The surface this binder covers is a loop and its neighbouring helices on an ACB domain-containing protein. The loop displays an arginine, a phenylalanine and a leucine in a row, while the helices mix charged and nonpolar side chains. The binder is an antibody Fv.

Target: MGSAVEEAFEKSAADVRNLKSRPTDSELLEVYGLYKQATVGDNNEDAPRFLEFKAKSKWSAWKSYEGISKEEAMQKYTEKVQELVKKYGLT

Starting design: VH: EVQLVESGGGLVKPGGSLRLSCAASGFTFSDDEMHWVRQAPGKGLEWVSSISTDGGSIYYADSVKGRFTISRDNSGNSLFLQMNSLRVEDTAVYYCARSSPDRDSPHKYDMLNNWGQGTLVTVSS VL: QSVLTQTPSASGTPGQRVTISCSGSRSNIGFFDVYWFQQFPGAAPQLLIYRNNSRPSGVPARFSGSKSDTSASLAISGLRSEDEAHYYCAALDIIRPALVFGGGTKVTVL

The two are predicted to dock like this:
């Protein structure tokens, strides 16, 4: 049985897929980075080169949350998705 | 010793063309991402273009897209910028610069860690 | 108009601390590390600070960088006459993959 934090996290992951409009790339990267921190923990992967922009952006977004516990990352993820739901609406 | 030496600058009329070169030495050129950055007289730095290690990815600033072409010759340790349809606002010192692996942390990369001396391009009637 | 906003000038007397600000957005400083460059008159820029707060070999410890949210700072403690130069911040930006610079800050030593 998952914790209340884990249940809210999982609901938020479903909600972000059902937004009425596509968030900005910046917003999507924040959500991605928090998701990776929440599910994997700290980013220990090799950095991509600068001109591998897609990979570099994702890697950097995840790395920016280094040191945040998985539970704290789940809470931040849920808060961020709730902001996006307010901003863009759910279908 | 890392060296980047730009050449090919000069005076050209609007609508003209120039080809800039950057000769590289003192490092493994094919390992590095390469860049052109320009600086108009009395102004700040403006990114112009970048090219990946093998030339597979190329990026341009909106202000030069369609007029400038970046290329590299890894066997000849050279970076190039073909500049066509030049405008007065293209007047600047053009620098080549490299982004290379961090020597203390080979899993990380640094941005613009070495620059050439620059070559002046003047676009004027 | 530069994408990153820097104050155009800063000044101090020898020995003072001078702080230079660099303001960006989520798409650049919010996601990516900040780099600082020093440029003396008539010379090419040189890397001063990499990855927000690291110094290359040869850069004195009186130069320090920091980043918070979408802003970055460069501090020069113990200001010296040879620190008179232009200072530029830079970062990647996820919007139209680009390298973006601040407009530069001229530091004057009084």
């Amino acid at each position: 049985m998952g914790s209340a934090v884990e249940e809210a996290f999982e609901k938020s992951a479903a909600d972000v897929r059902n937004l009425k409009s596509r968030p900005t790339d910046s917003e999507l990267l924040e959500v991605y980075g928090l998701y990776k921190q929440a599910t994997v923990g700290d980013n220990n992967e090799d950095a991509p080169r600068f001109l591998e922009f897609k990979a570099k952006s994702k890697w950097s977004a995840w790395k920016s949350y280094e040191g945040i516990s998985k539970e704290e990352a789940m809470q931040k993820y849920t808060e961020k998705v709730q902001e996006l739901v307010k901003k863009y609406g759910l279908t | 010793e890392v060296q980047l030496v730009e050449s090919g600058g000069g005076l050209v009329k609007p609508g003209g063309s120039l080809r800039l070169s950057c000769a590289a030495s003192g490092f493994t050129f094919s390992d590095d991402e390469m860049h052109w950055v320009r600086q108009a007289p009395g102004k700040g730095l403006e990114w112009v273009s970048s090219i990946s290690t093998d030339g597979g990815s190329i990026y341009y600033a909106d202000s030069v897209k369609g007029r400038f072409t970046i290329s590299r010759d890894n066997s000849g340790n050279s970076l190039f910028l073909q500049m066509n349809s030049l405008r007065v606002e293209d007047t600047a010192v053009y620098y080549c610069a490299r982004s290379s692996p961090d020597r203390d942390s080979p899993h990380k990369y640094d941005m613009l860690n070495n620059w050439g001396q620059g070559t002046l391009v003047t676009v004027s009637s | 108009q530069s994408v990153l906003t820097q104050t155009p000038s800063a000044s101090g007397t020898p020995g003072q601390r001078v702080t230079i600000s660099c303001s960006g957005s989520r798409s650049n400083i919010g996601f990516f590390d900040v780099y600082w460059f020093q440029q003396f008159p008539g010379a090419a820029p040189q890397l001063l600070i990499y990855r927000n707060n690291s110094r290359p070999s040869g850069v004195p410890a009186r130069f320090s960088g920091s980043k918070s949210d979408t802003s970055a700072s460069l501090a020069i403690s113990g200001l010296r006459s040879e620190d008179e130069a232009h200072y530029y911040c830079a970062a990647l930006d996820i919007i139209r993959p680009a390298l973006v610079f601040g407009g530069g800050t001229k530091v004057t030593v009084l």

Binder residues carry H: for the heavy chain or L: for the light, and residues without a prefix belong to the target. Numbering is sequential along each chain. Every structure and outcome here is computed, and none comes from an assay. Each candidate is built on and compared with the baseline, the best design so far.

Q: L:Arg51, in CDR-L2, has no steady contact with the target. Would L:Arg51Trp be a step backward?

A: No, a predicted step forward, and it becomes the baseline. The tryptophan rests against Trp59, probably supplying aromatic packing that the flexible arginine did not. Heavy-chain contacts with Arg49, Phe50 and Leu51 also rearrange.

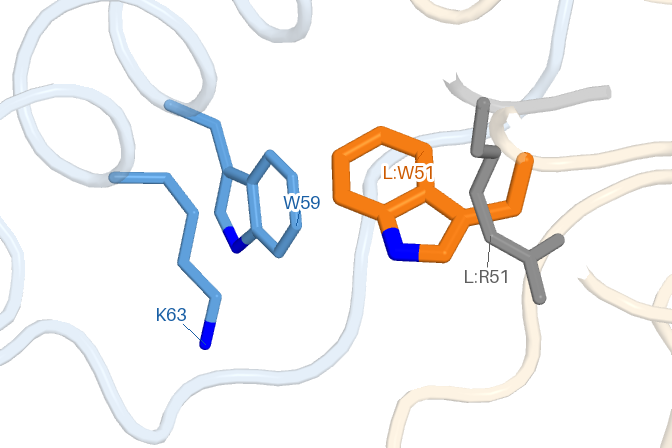
L:Arg51Trp near Trp59 and Lys63, with the old side chain gray, the new one orange and target residues blue. Each close-up shows one of several predicted models, with close polar atoms joined by dashes; a bond that most other predictions lack is treated as absent in the text.

Q: L:Phe31, in CDR-L1, lies against Ser26 and Leu29 on a helix. With L:Phe31Asp, does the binder become less sticky?

A: No, it is predicted to be about equally sticky, so the baseline stays. Aspartate still reaches Leu29, and contacts with Phe50 and Lys54 appear elsewhere. The ring seems dispensable here.

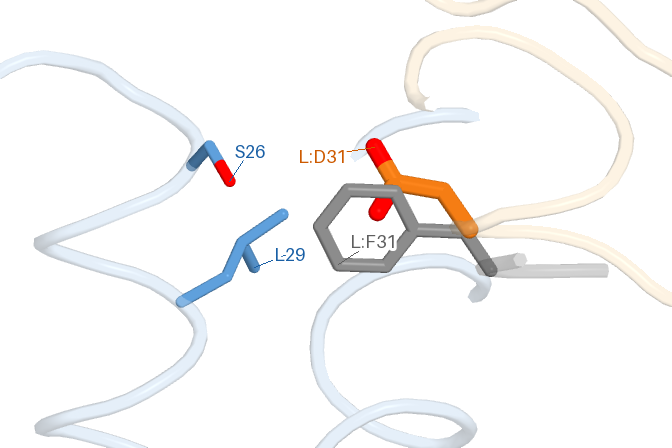
L:Phe31Asp beside Ser26 and Leu29.

Q: H:Asp31, in CDR-H1, hydrogen-bonds to Arg49 through its backbone, and L:Tyr35, in CDR-L1, touches Phe50. Does H:Asp31Glu + L:Tyr35Asp improve or worsen binding?

A: Neither; the prediction looks neutral, and the pair is not kept. The backbone bond survives, as it needs no particular side chain. L:Asp35 only grazes Phe50, with no evident net cost.

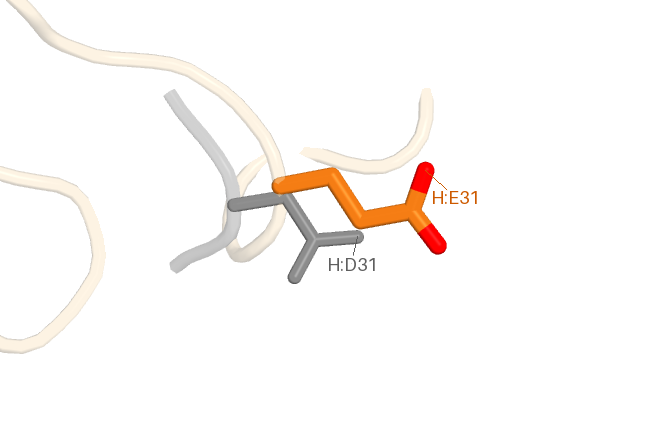
H:Asp31Glu, with no target residue near enough to draw.

Q: H:Tyr59, in CDR-H2, sits against Leu51 and Phe53. Does H:Tyr59Gln retain, exceed or fall short of the baseline's binding?

A: It retains the predicted binding, and the baseline stands. Glutamine keeps the Leu51 contact but gives up Phe53, while nearby packing shifts. An aromatic ring appears optional at this position.

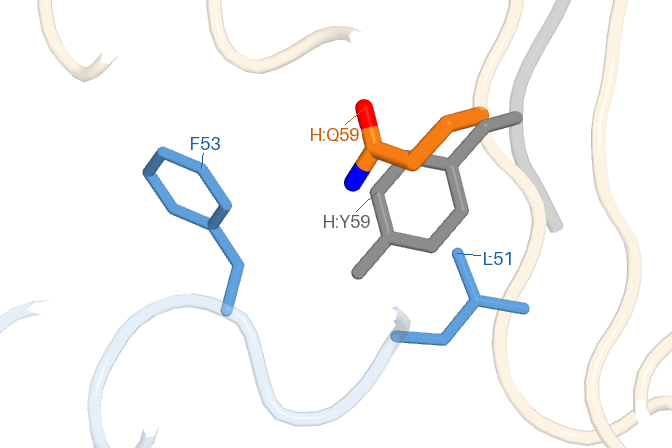
H:Tyr59Gln with Leu51 and Phe53.

Q: The backbone of H:Ser99, in CDR-H3, bonds to Arg49, and L:Phe32, in CDR-L1, covers Lys56 and Ser57. Is H:Ser99Gly + L:Phe32Leu a stronger or weaker binder than the baseline?

A: Weaker, by prediction, so it is dropped. Glycine keeps the backbone bond, but leucine merely brushes the helix, and H:Leu112 loses Phe50. Losing the broad ring or loosening CDR-H3 could each be responsible.

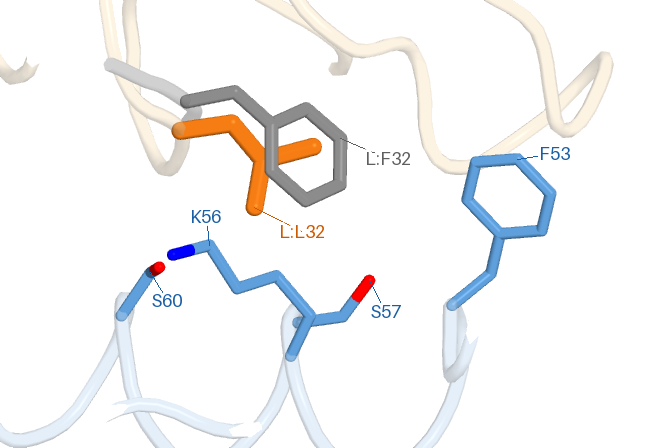
L:Phe32Leu among Phe53, Lys56, Ser57 and Ser60.

Q: L:Tyr35 leans on Phe50 in the target loop. Would L:Tyr35Phe set the binder back?

A: No, the computed result is more like standing still, and tyrosine stays. Phenylalanine meets Phe50 too, which suggests that the hydroxyl adds little.

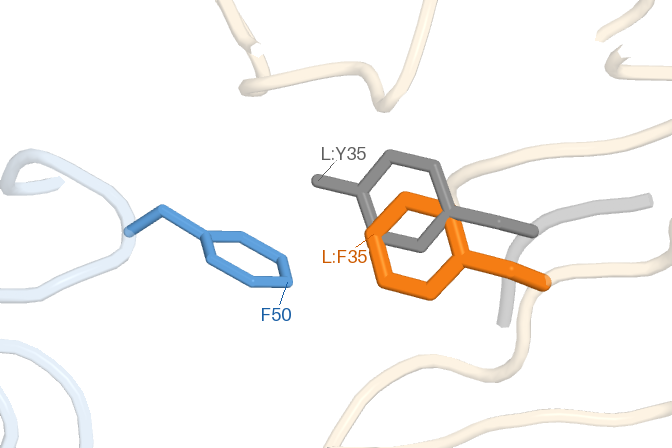
L:Tyr35Phe next to Phe50.

Q: H:Pro101, in CDR-H3, touches Arg49, while L:Leu92, in CDR-L3, nestles among Phe50, Phe53 and Lys56. Does H:Pro101Gly + L:Leu92Ile make the binder less sticky?

A: Yes, less sticky in the model, and neither edit is kept. Isoleucine reaches the same partners, but glycine hardly meets Arg49. H:Ser99 loses its bond to Arg49, and H:His107 lets go of Asn44 and Glu45. Removing proline may relax CDR-H3, though isoleucine could share the blame.

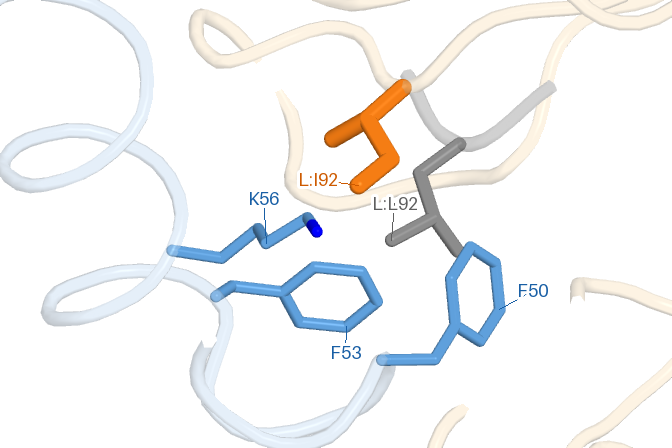
L:Leu92Ile with Phe50, Phe53 and Lys56.

Q: Take L:Leu92 again, in contact with Phe50, Phe53 and Lys56. Can you tell whether L:Leu92Tyr improves or worsens binding?

A: It worsens predicted binding, so leucine stays. Of those partners tyrosine keeps only Phe53, while L:Phe32 loses Lys56 and L:Tyr35 loses Phe50. The ring is probably too bulky for this niche and disturbs its neighbours.

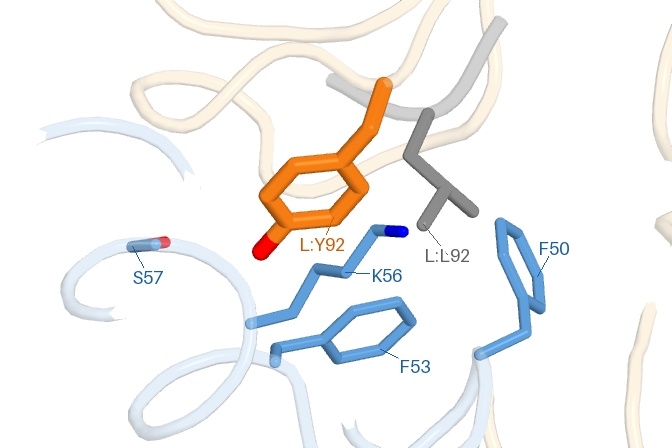
L:Leu92Tyr among Phe50, Phe53, Lys56 and Ser57.

Q: H:Tyr109, in CDR-H3, rests on Trp59, and L:Ala98, in CDR-L3, just grazes Phe53. Does H:Tyr109His + L:Ala98Thr match, exceed or fall short of the baseline?

A: It roughly matches it in predicted binding and is not adopted. Histidine touches both Trp59 and Ala47, and threonine makes no lasting contact. One flat, polar ring can apparently stand in for another.

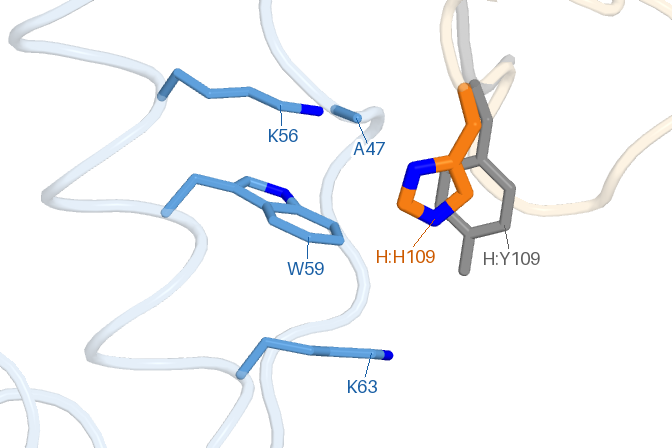
H:Tyr109His with Ala47, Lys56, Trp59 and Lys63.

Q: H:Asp110, in CDR-H3, lies against Arg49 and Phe50, with a salt bridge to the first and a hydrogen bond to the backbone of the second. Is H:Asp110Glu a stronger or weaker binder?

A: Far weaker, as computed, and it is discarded. The complex cannot be modelled with confidence, so the new contacts are unknown. Since the charge is unchanged, the extra methylene may carry the carboxylate out of a closely fitted position.

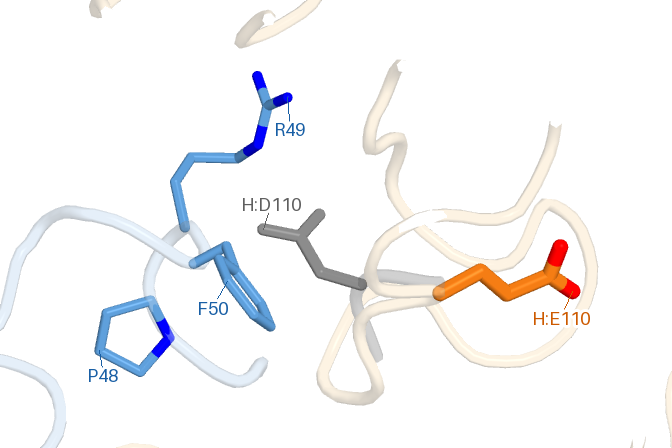
H:Asp110Glu laid onto the earlier design's pose, with Pro48, Arg49 and Phe50.

Q: H:Asp32, in CDR-H1, makes only glancing contact with Arg49. Would H:Asp32Phe be a step backward?

A: Yes, predicted binding worsens greatly, and aspartate stays. No reliable bound arrangement emerges, and the old contact does not explain so large a loss. Perhaps aspartate supports the shape of its own loop, or its charge matters near Arg49.

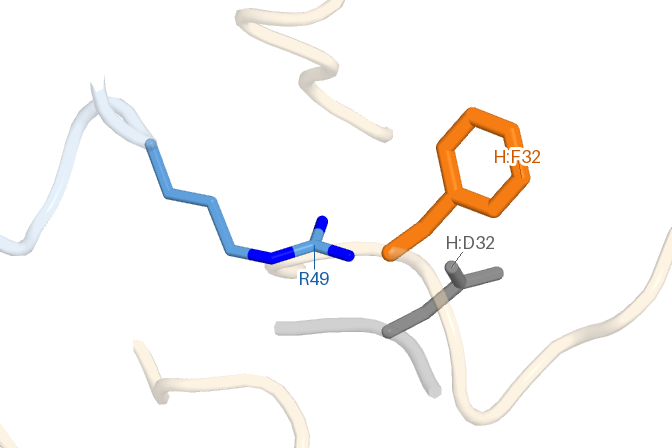
H:Asp32Phe near Arg49.

Q: H:Glu33, in CDR-H1, lies along Arg49, Phe50 and Leu51, hydrogen-bonding to the backbone of the latter two. H:Met111, in CDR-H3, has no steady target partner. With H:Glu33Asp + H:Met111Glu, does the binder become less sticky?

A: No, it is predicted to be stickier, and this is the new baseline. H:Asp33 forms a salt bridge with Arg49 and still touches Leu51, while H:Glu111 meets Phe50 and bonds to its backbone. Other contacts around the loop shift as well. The acids appear to divide the work between charge pairing and backbone recognition, but neither edit can be credited alone.

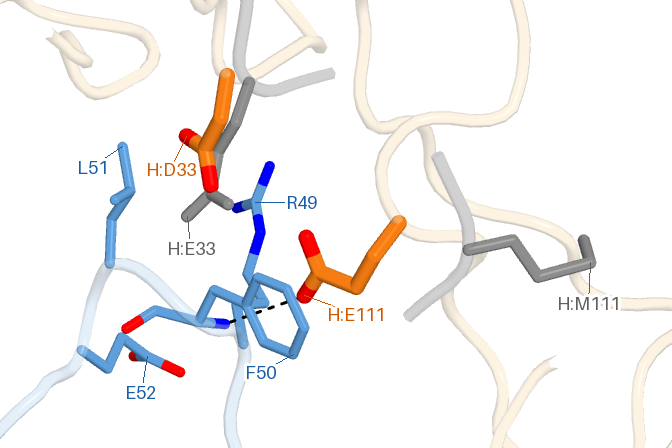
H:Glu33Asp + H:Met111Glu with Arg49, Phe50, Leu51 and Glu52.

Q: H:Pro106, in CDR-H3, makes no lasting target contact, and L:Pro97, in CDR-L3, touches Phe53. Does H:Pro106Ser + L:Pro97Lys improve or worsen binding?

A: It improves predicted binding, and both edits join the baseline. Serine still has no steady partner, and lysine takes over the contact with Phe53, so the contacts leave the gain unexplained. Lysine's charge may suit nearby Asp25, or either loop may settle better without proline.

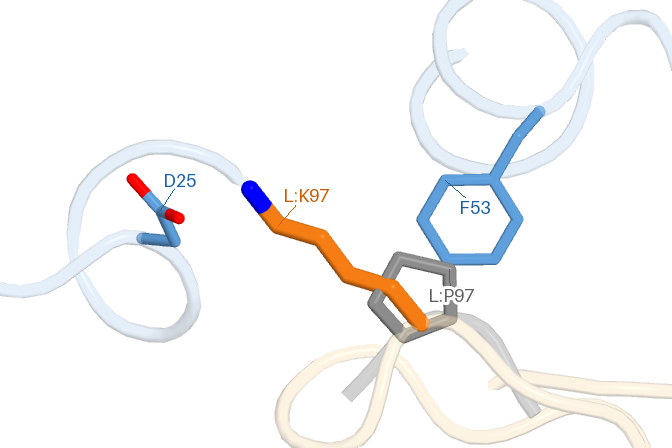
L:Pro97Lys with Asp25 and Phe53.

Q: L:Leu99, in CDR-L3, presses against Phe50. Does L:Leu99Lys retain, exceed or fall short of the baseline's binding?

A: It falls far short in the prediction and is set aside. Lysine still touches Phe50, but L:Tyr35 no longer does, and new contacts elsewhere do not make up the loss. The likely cost is burying a charge beside a nonpolar ring.

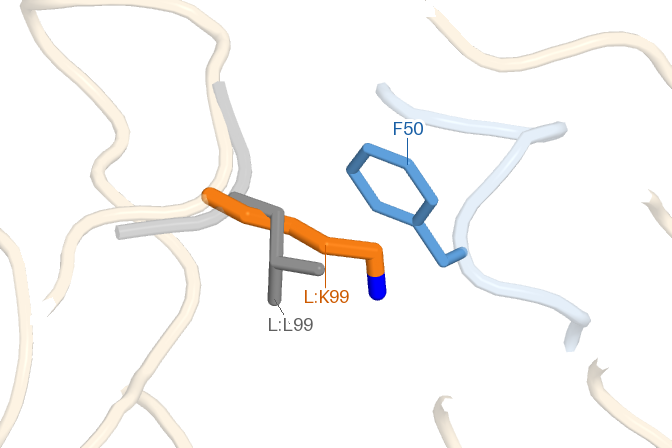
L:Leu99Lys beside Phe50.

Q: H:Tyr109 now rests on Arg49, and L:Leu92 on Phe50 and Phe53. Is H:Tyr109Glu + L:Leu92Ile stronger or weaker than the baseline?

A: Much weaker, by prediction, so the baseline holds. Glutamate only skims Pro48, Phe50 and Lys56, while isoleucine keeps leucine's partners and adds Lys56. The salt bridge from L:Asp33 to Lys56 disappears, as does the packing of L:Tyr35 on Phe50 and L:Trp51 on Trp59. Trading a ring for another acid in an already acidic region may be the cause, but isoleucine has also appeared in an earlier losing pair and cannot be cleared.

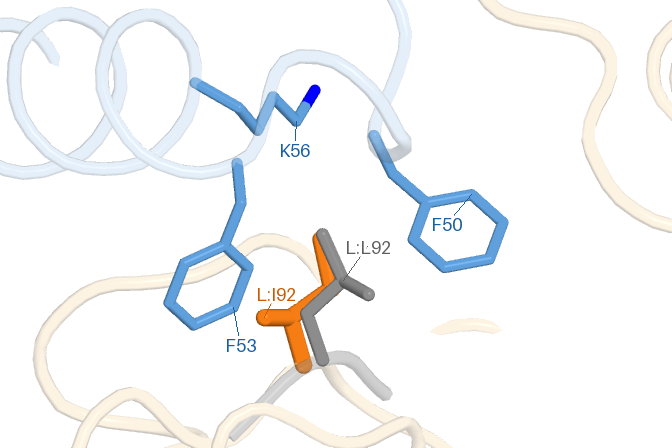
L:Leu92Ile beside Phe50, Phe53 and Lys56.

Q: L:Asp33, in CDR-L1, forms a salt bridge with Lys56. Would L:Asp33Glu be a step backward?

A: No, a step forward in predicted binding, and it becomes the baseline. The bridge persists, H:Arg103 gains a hydrogen bond to the backbone of Ala47, and H:Tyr109 touches Ala47 and bonds to the backbone of Pro48. The longer acid may hold Lys56 while letting CDR-H3 settle against the target loop.

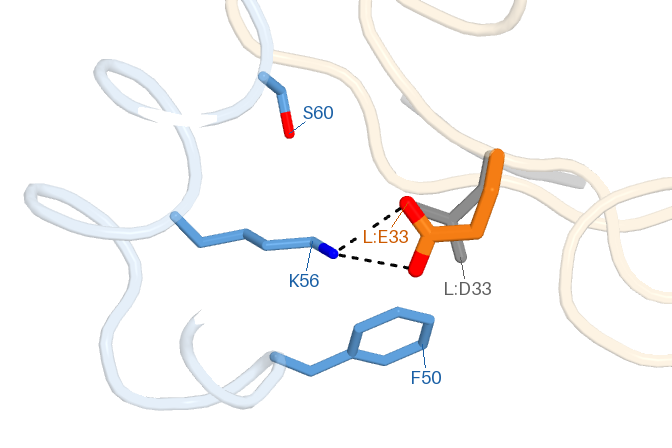
L:Asp33Glu with Phe50, Lys56 and Ser60.

That candidate is the best overall. It carries H:Glu33Asp + H:Pro106Ser + H:Met111Glu + L:Asp33Glu + L:Arg51Trp + L:Pro97Lys, and is predicted to bind far better than the starting design, with a confidently modelled interface.

Final design: VH: EVQLVESGGGLVKPGGSLRLSCAASGFTFSDDDMHWVRQAPGKGLEWVSSISTDGGSIYYADSVKGRFTISRDNSGNSLFLQMNSLRVEDTAVYYCARSSPDRDSSHKYDELNNWGQGTLVTVSS VL: QSVLTQTPSASGTPGQRVTISCSGSRSNIGFFEVYWFQQFPGAAPQLLIYWNNSRPSGVPARFSGSKSDTSASLAISGLRSEDEAHYYCAALDIIRKALVFGGGTKVTVL

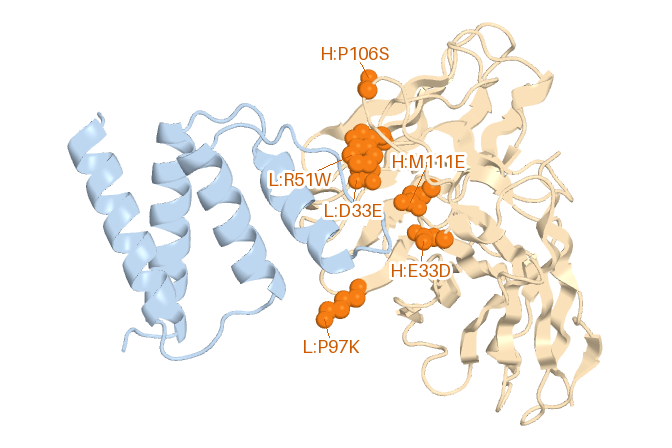
The whole final complex, with the target pale blue, the binder pale orange and side chains that differ from the start as orange spheres.

So what does this target want? The predictions favor acids of the right reach around its loop: H:Asp33 pairing with Arg49 and H:Glu111 bonding to the backbone of Phe50, tested only together. Length needs judging at each site, since aspartate is preferred at H:110, whereas glutamate is preferred at L:33, facing Lys56.

They also favor nonpolar company for the target's rings, with leucines at L:92 and L:99 around Phe50 and tryptophan at L:51 against Trp59. Evidence from paired edits supports, less firmly, phenylalanine at L:32, proline at H:101, a ring at H:109 and lysine at L:97, which pairs with Asp25 in the final model. Positions L:31, L:35 and H:59 tolerate the replacements tried.

The predictions argue against a bulky ring at L:92 or H:32, a positive charge at L:99 and a longer acid at H:110. They also counsel caution with glycine in CDR-H3, although it is never tested alone.